# Redesigning a minibinder against guanylate kinase

The target was guanylate kinase: MRRGVLLYGPPAAGKDTVTAALTELDSGYVLFPRLKIGTGKTRGYRMGTPEQLADLEARGDVIYRNDRYGNVYVVDRPGLDDVLDGGRTPVVHLGQMAGVERVAALFPARWVRVLLWCSKETTARRSPGRGDTDTVARLAAWDATQADLADHPQAGWELRIDTETTAPREAARSIDHLVRSTSSGS

The starting design was a helical minibinder of 69 residues: MSYREIMEAFLDEFKEFLEENPEIAEQPEVAADIAQLEYLASLMNSDLTEEEENDIIYEFVEILEDYMF

Co-folded model of the target and the binder:
Amino acid sequence: MRRGVLLYGPPAAGKDTVTAALTELDSGYVLFPRLKIGTGKTRGYRMGTPEQLADLEARGDVIYRNDRYGNVYVVDRPGLDDVLDGGRTPVVHLGQMAGVERVAALFPARWVRVLLWCSKETTARRSPGRGDTDTVARLAAWDATQADLADHPQAGWELRIDTETTAPREAARSIDHLVRSTSSGS
Amino acid sequence: MSYREIMEAFLDEFKEFLEENPEIAEQPEVAADIAQLEYLASLMNSDLTEEEENDIIYEFVEILEDYMF
């Protein structure tokens, strides 16, 4: 049975922390390395070329393409197949609801869709800087996520986790329970 | 303070972090990330909707989160 996890939430919601806790619980959970075309950070990605992306597009193998200010992030069929062929469970980080919807609809797997969130007040407290500018920027990012969610009111979540009150290990156990469940969630 | 000024001040904080963490600063992708952060700040202007501004800031914060958490 092919199964996966879609983690959605604003910056500072704890997507990396929850993913690390999932991998600690069961090493079969792996961060899905999206294909990245562009510059900057490479950790956590498969770095690709425009030619590779064009080849994937020609084959109909692009599940979700996300163009972000000069960088392109791709959830591709061969990438998901490679993770799943080993019996592993991909954990896909998504920052926009369009990605959650496209991956869940277009790639055949049992997806556990997880909304990670925290209150605006908690987001402010989790900011590493003490200056007002750091806090304002993080709250604007939080507002972007709320607007994105508001634009998708029909979104279905197998799990909603308030990271203010749920520790990463507890969140991981809840997600793992749903991944192992034989009953369908809706 | 404009969103561009806020982003530039936050980028200054990141540069201070790099001075305190030279092993991170030496990574080859850091120069490209700084260039991207500067580019994102340069996109801020008075013609943007709040939604557009927040989306740019979202991307800015995403880049910094991996270094400063």
């Amino acid at each position: 049975m092919r199964r996966g996890v879609l983690l959605y939430g604003p910056p500072a919601a704890g997507k990396d922390t929850v993913t690390a806790a999932l991998t600690e619980l069961d090493s079969g959970y792996v961060l899905f390395p999206r294909l990245k075309i562009g510059t900057g950070k490479t950790r956590g990605y498969r770095m690709g070329t425009p030619e590779q992306l064009a080849d994937l597009e020609a084959r109909g193998d692009v599940i979700y393409r996300n163009d972000r200010y000069g960088n392109v992030y791709v959830v591709d069929r061969p990438g998901l197949d490679d993770v799943l062929d080993g019996g592993r469970t991909p954990v896909v980080h998504l920052g926009q609801m369009a990605g959650v919807e496209r991956v869940a609809a277009l790639f055949p797997a049992r997806w556990v869709r997880v909304l990670l969130w925290c209150s605006k007040e908690t987001t402010a407290r989790r900011s590493p800087g003490r200056g007002d500018t750091d806090t304002v920027a993080r709250l604007a990012a939080w507002d972007a996520t709320q607007a994105d969610l508001a634009d998708h009111p029909q979104a279905g979540w197998e799990l909603r986790i308030d990271t203010e009150t749920t520790a990463p290990r507890e969140a991981a156990r809840s997600i793992d329970h749903l991944v192992r469940s034989t009953s369908s969630g809706s | 303070m404009s969103y561009r000024e806020i982003m530039e001040a936050f980028l200054d904080e990141f540069k201070e972090f790099l001075e305190e963490n030279p092993e991170i600063a030496e990574q080859p992708e850091v120069a490209a990330d700084i260039a991207q952060l500067e580019y994102l700040a340069s996109l801020m202007n008075s013609d943007l909707t709040e939604e557009e501004e927040n989306d740019i800031i979202y991307e800015f914060v995403e880049i910094l989160e991996d270094y400063m958490f």

Every structure here was modelled, and each gain or loss in binding was computed rather than measured.

The site had three main parts. One target helix offered a surface of small side chains, including T133, V136, A137, A140, A141 and A144, near the loop residues P11, A12 and G95. Target R68 and Y69 supplied a positive charge and an aromatic ring, while the loop around target K41 and R43 added more positive charge. The binder's helix 4 spanned the site, with helix 1 resting on the target helix and helix 3 reaching target Y69 and the K41 loop.

## Mutant 1

Predicted affinity after N54M, D55L, E62N and E65H, all in helix 4, stood far below that of the starting design. Binder D55 had formed a salt bridge with target R68 and a hydrogen bond with target Y69, neither of which leucine can make. Binder H65 lost glutamate's hydrogen bond to the target A12 backbone. With so many changes together, no single loss could be blamed.

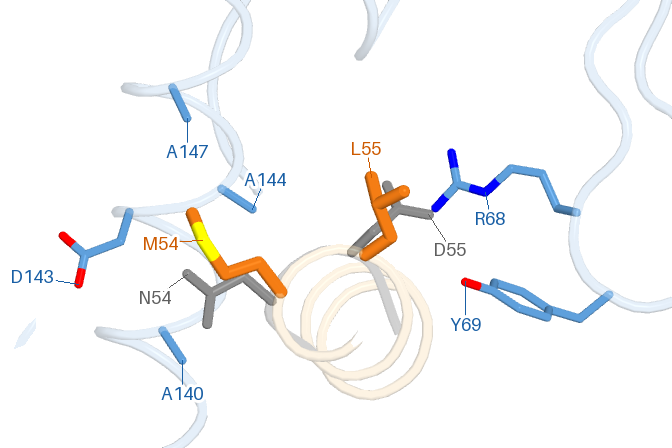
N54M and D55L near target R68, Y69 and A144, with old side chains gray, new ones orange and target residues blue. Throughout, dashed lines are the polar contacts of just the one model drawn; the text goes by what most predictions agree on, which may be fewer bonds.

## Mutant 2

L40V, I56T, Y58R and E62R were predicted to reduce affinity sharply from the start. In helix 4, R58 gave up tyrosine's packing against target P11 and G95 and formed a salt bridge with target D148. Binder T56 hydrogen-bonded to target Y69, and binder R62 to target Y45 and Y73. These polar gains may have been a poor trade for a well-seated ring.

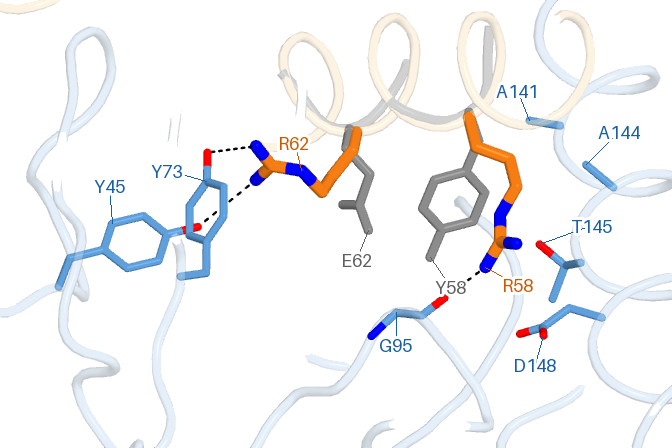
Y58R and E62R with target Y45, Y73, G95 and D148.

## Mutant 3

For E29K with F69I, the computation gave far weaker binding. The mutant could not be placed reliably on the target, leaving no new contacts to inspect. Binder E29, in helix 3, had lain against target G40 and K41, where a lysine might be repelled. The binder's terminal F69 had also touched target A12, P128 and R138.

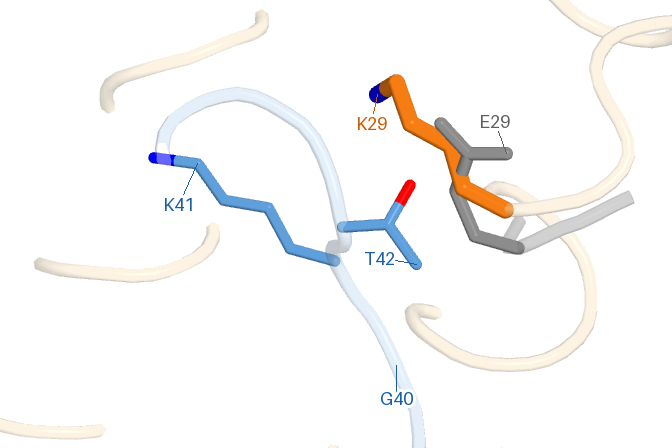
E29K beside target G40, K41 and T42.

## Mutant 4

The F10I and V61L mutant was predicted to bind better than the start. In helix 1, I10 rested on target T133, whereas phenylalanine had met target D134 and A137. In helix 4, L61 kept valine's contacts with target P11, A137 and R138 but left A141. Nearby, binder Y58 gained packing against target P10, suggesting a snugger fit. Both mutations were carried forward.

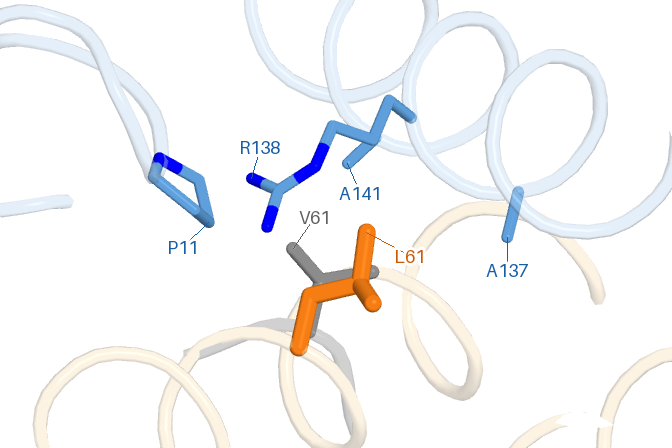
V61L among target P11, A137, R138 and A141.

## Mutant 5

After I6N, I10K, E13R and D55Y, modelled affinity fell far below that of the best design so far. Binder N6 lost most of isoleucine's contact with target T133 and V136, and the binder shifted. Its K10 paired with target D134, and its Y55 hydrogen-bonded to target N71 and Y73, but making helix 1 more polar may have cost more than these bonds returned.

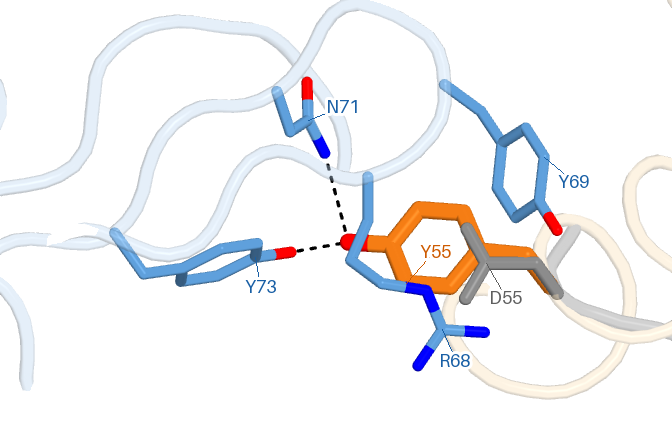
D55Y near target R68, Y69, N71 and Y73, with the old binder overlaid on the new pose.

## Mutant 6

Y58F and E62I were predicted to preserve affinity. Binder F58 lost tyrosine's hydrogen bonds to the backbone of target G9 and G95, yet still nestled against target P10, P11, G95, A141 and A144. The ring therefore seemed more important than its hydroxyl. Binder I62 touched target P11, as glutamate had. Neither mutation was kept.

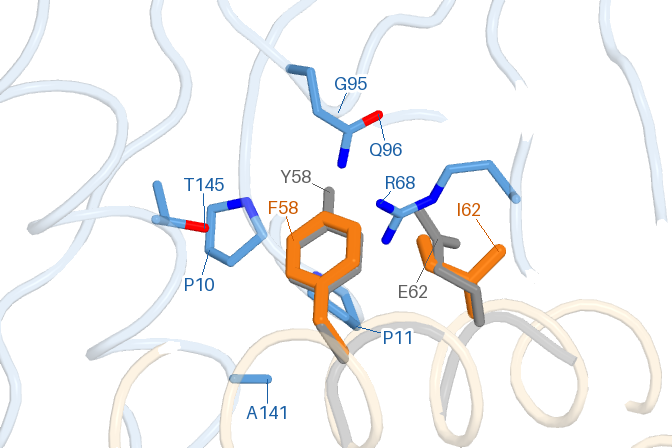
Y58F and E62I with target P10, P11, G95 and A141.

## Mutant 7

Computed binding for D55W with I57L was essentially unaltered. Binder W55 abandoned aspartate's bonds to target R68 and Y69 and lay against target Q96, A144 and D148, perhaps compensating with its broad ring. Binder L57 covered target A137 and A140, like isoleucine before it. The best design so far stayed unchanged.

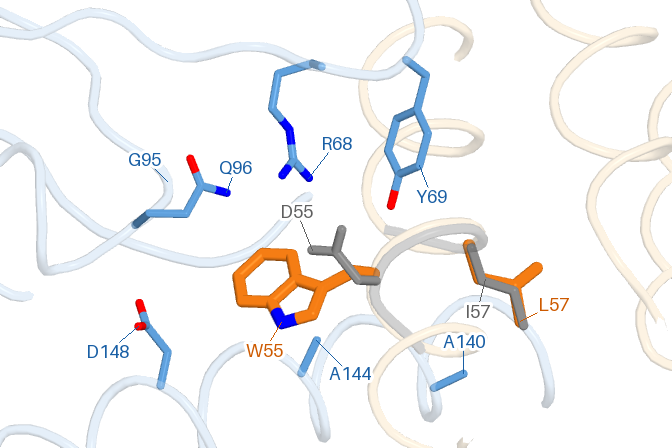
D55W and I57L with target R68, Y69, Q96, A140 and A144.

## Mutant 8

With D33Y, E62M, D66Y and F69M, the binder was expected to bind much worse. In helix 3, Y33 lost aspartate's hydrogen bond to the target K41 backbone. In helix 4, Y66 exchanged a salt bridge with that lysine for a hydrogen bond to target R43. Removing acidic partners from this positive loop was a plausible cause.

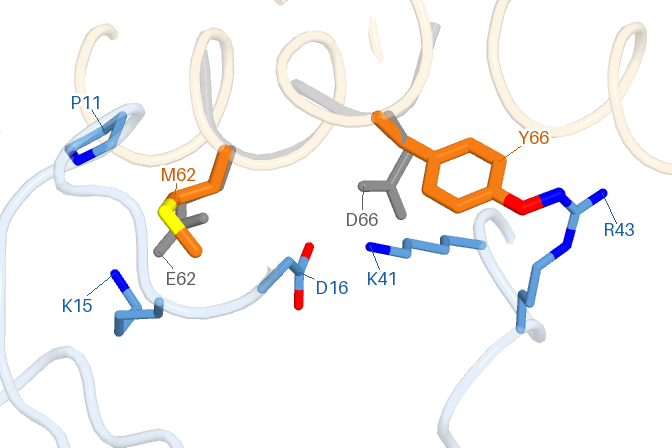
D66Y and E62M near target P11, D16, K41 and R43.

## Mutant 9

Predicted affinity after L43I and E62K stood about level with the best design so far, and the pair was not kept. In helix 3, I43 maintained leucine's hydrophobic contact with target Y69. Binder K62 only grazed target P11 and Y73, where glutamate had packed against P11, suggesting that the negative charge had contributed little.

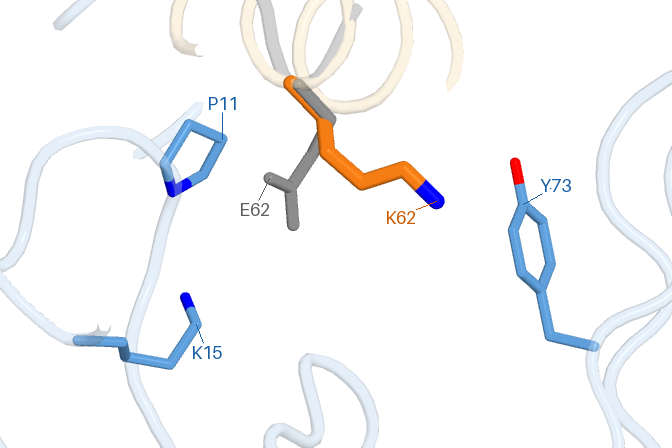
E62K near target P11, K15 and Y73.

## Mutant 10

E13R and Y39G were predicted to leave affinity much as it was. In helix 1, the charge reversal replaced a salt bridge to target R130 with one to target D134. In helix 3, G39 lost tyrosine's contact with target Y69, which was either dispensable or offset by a new hydrogen bond from binder Q36 to target N71. Neither mutation was retained.

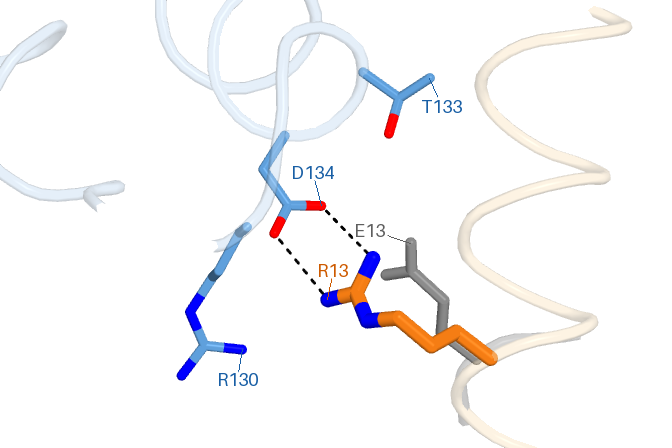
E13R with target R130, T133 and D134.

## Mutant 11

For L40F with E59K, the computation gave much weaker binding. No dependable arrangement of the complex emerged, so only the old contacts offered clues. Binder E59, in helix 4, had formed a salt bridge with target R68, which lysine would probably repel. The bulkier binder F40 might also have crowded target Y69, where leucine had fitted.

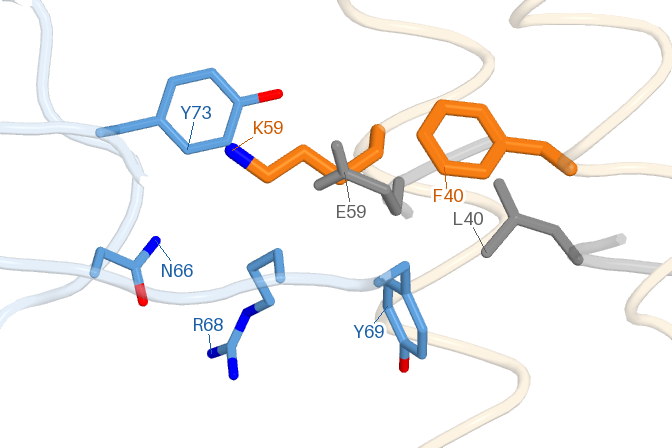
E59K and L40F near target R68, Y69 and Y73.

## Mutant 12

The E29D, Q36I, E51L and E62Y mutant was predicted to bind better than the best design so far. The shorter binder D29 stayed against target G40 and K41 and added hydrogen bonds to target T42. Binder Y62 left target P11 to pack against target Y73 and hydrogen-bond with target R34 and Y45, while its backbone bonded to target K41.

Binder I36 and L51 made only glancing contact, although E51L removed a negative charge close to target D151. The new bonds and the reduced repulsion could both have helped. All four mutations were carried forward.

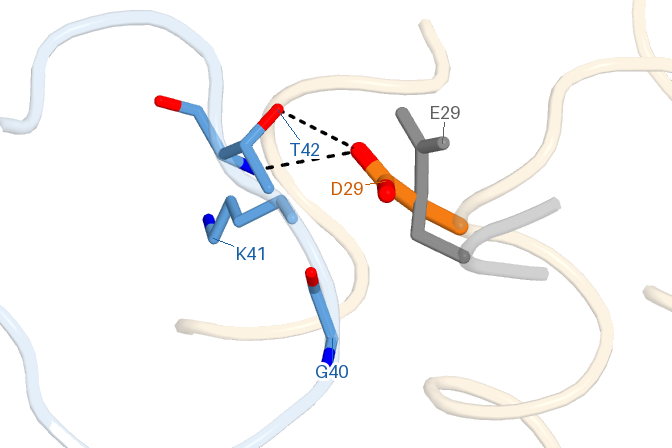
E29D beside target G40, K41 and T42.

## Mutant 13

After Y3L and E13R, modelled affinity roughly matched that of the new best design. Binder L3 scarcely reached target V136, against which tyrosine had packed, and binder R13 again moved the salt bridge from target R130 to D134. These helix 1 positions appeared tolerant, but the mutations were not kept.

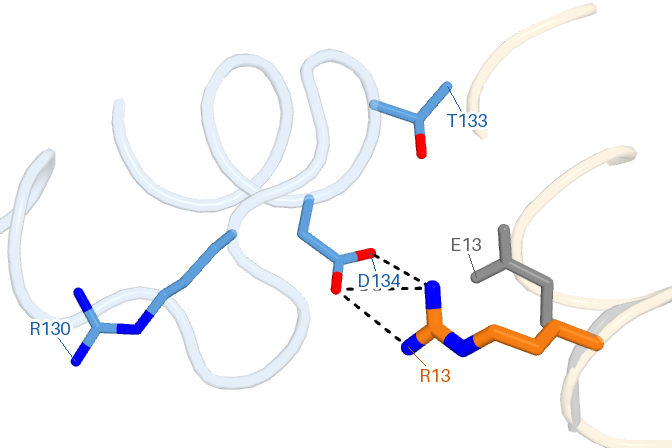
E13R beside target R130, T133 and D134.

## Mutant 14

I6D, L40V, E59L and E65V were predicted to reduce affinity greatly. The binder's placement was too uncertain to show why. Its D6 put a charge where isoleucine had covered target T133 and V136, and its V40 offered target Y69 less surface. Neither binder L59 nor V65 had a side chain able to reproduce glutamate's bonds, to target R68 and the A12 backbone respectively.

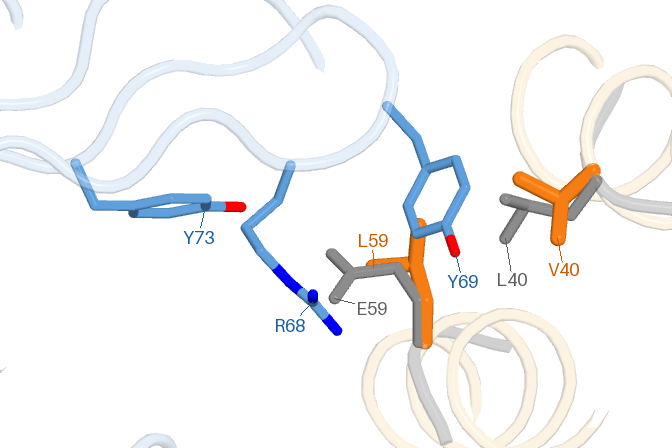
E59L and L40V near target R68, Y69 and Y73, with the mutant overlaid on the earlier pose.

## Mutant 15

Computed binding for Y3L, D55I, Y58H and E59D was far weaker. Binder D59 kept the salt bridge to target R68, but binder I55 lost aspartate's bonds to target R68 and Y69. The smaller, more polar binder H58 no longer reached target P10 or G95, and binder D29 let go of target T42. The damage was probably shared among several sites.

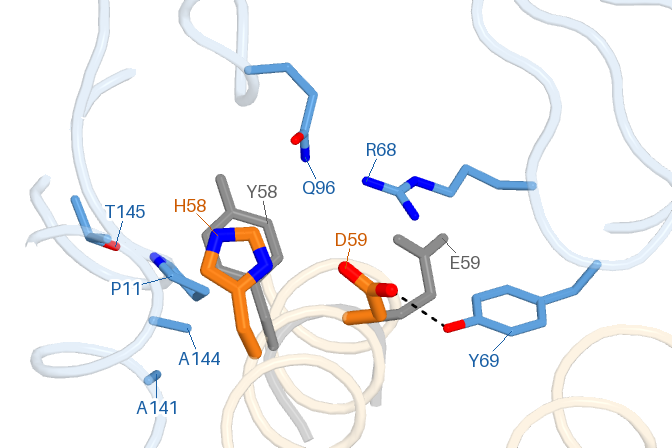
Y58H and E59D with target P11, R68, Y69, A141 and A144.

## Mutant 16

With I10Q, L51M, D55V and Y62W, the binder was expected to bind much worse. Binder W62 lay against target K15 and G95, giving up tyrosine's hydrogen bonds to target R34 and Y45. Binder V55 lost the bonds to target R68 and Y69 and offered little packing in return. New contacts from binder Q10 and M51 to the target helix apparently could not compensate.

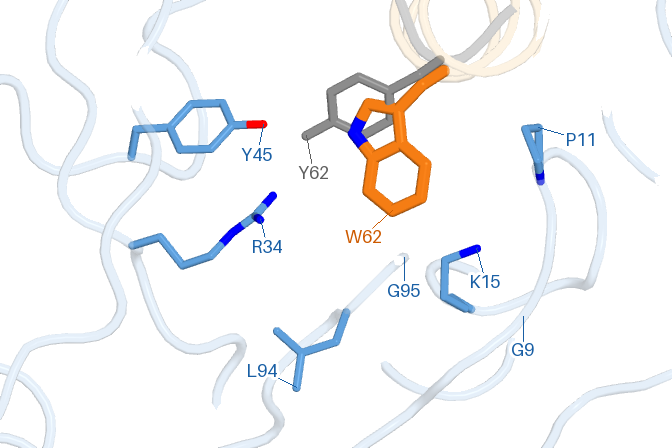
Y62W with target K15, R34, Y45 and G95.

## Mutant 17

Predicted affinity after Y39F, N54D, I57V and E59R stood far below that of the best design so far. The model found no trustworthy binding position. Binder R59 may have repelled target R68, glutamate's former partner, while binder D54 brought a charge to the spot where asparagine had rested on target A140 and A144.

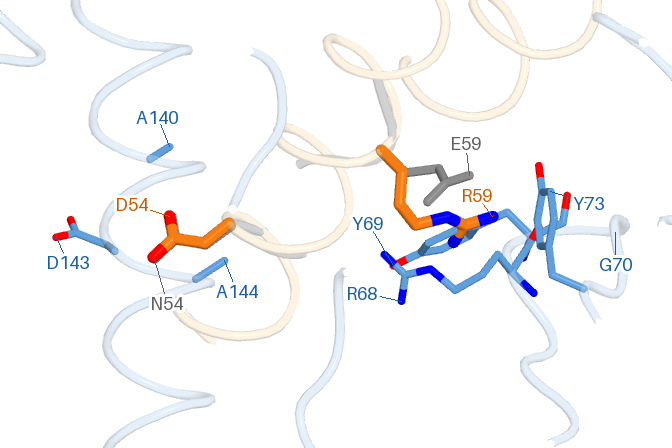
E59R and N54D near target R68, Y69, A140 and A144, with the mutant overlaid on the earlier pose.

## What this target wants from a binder

The best design overall was mutant 12, which carried F10I, E29D, Q36I, E51L, V61L and E62Y. It was predicted to bind far better than the start, with a confidently modelled interface.

Its sequence was: MSYREIMEAILDEFKEFLEENPEIAEQPDVAADIAILEYLASLMNSDLTELEENDIIYEFLYILEDYMF

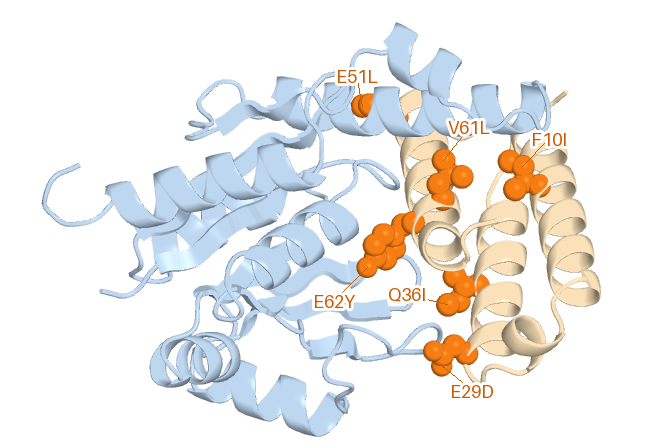
The final complex, with the target pale blue, the binder pale orange and side chains that differ from the start as orange spheres.

Because mutations always came in groups, the preferences at single positions are inferences. The predictions favored an interface carried by binder helix 4: tyrosine or phenylalanine at 58 and leucine at 61 against target P11 and the alanine-rich helix, and tyrosine at 62 reaching target R34, Y45 and Y73. They also favored acids facing the target's positive patches, with binder D55 and E59 at target R68, and binder D29, D33 and D66 along the target K41 loop. Hydrophobic binder residues completed the interface, with I6 and I10 on target T133, and L40, L43 and I56 around target Y69.

The predictions argued against lysine at binder position 29, polar residues at 6, and arginine or histidine at 58. Every mutant that replaced binder E59 fared much worse, and those without an acid there could not be placed reliably. Of the mutants that replaced binder D55, only the one with tryptophan held level. Binder positions 3, 13 and 39 appeared to leave more room for change.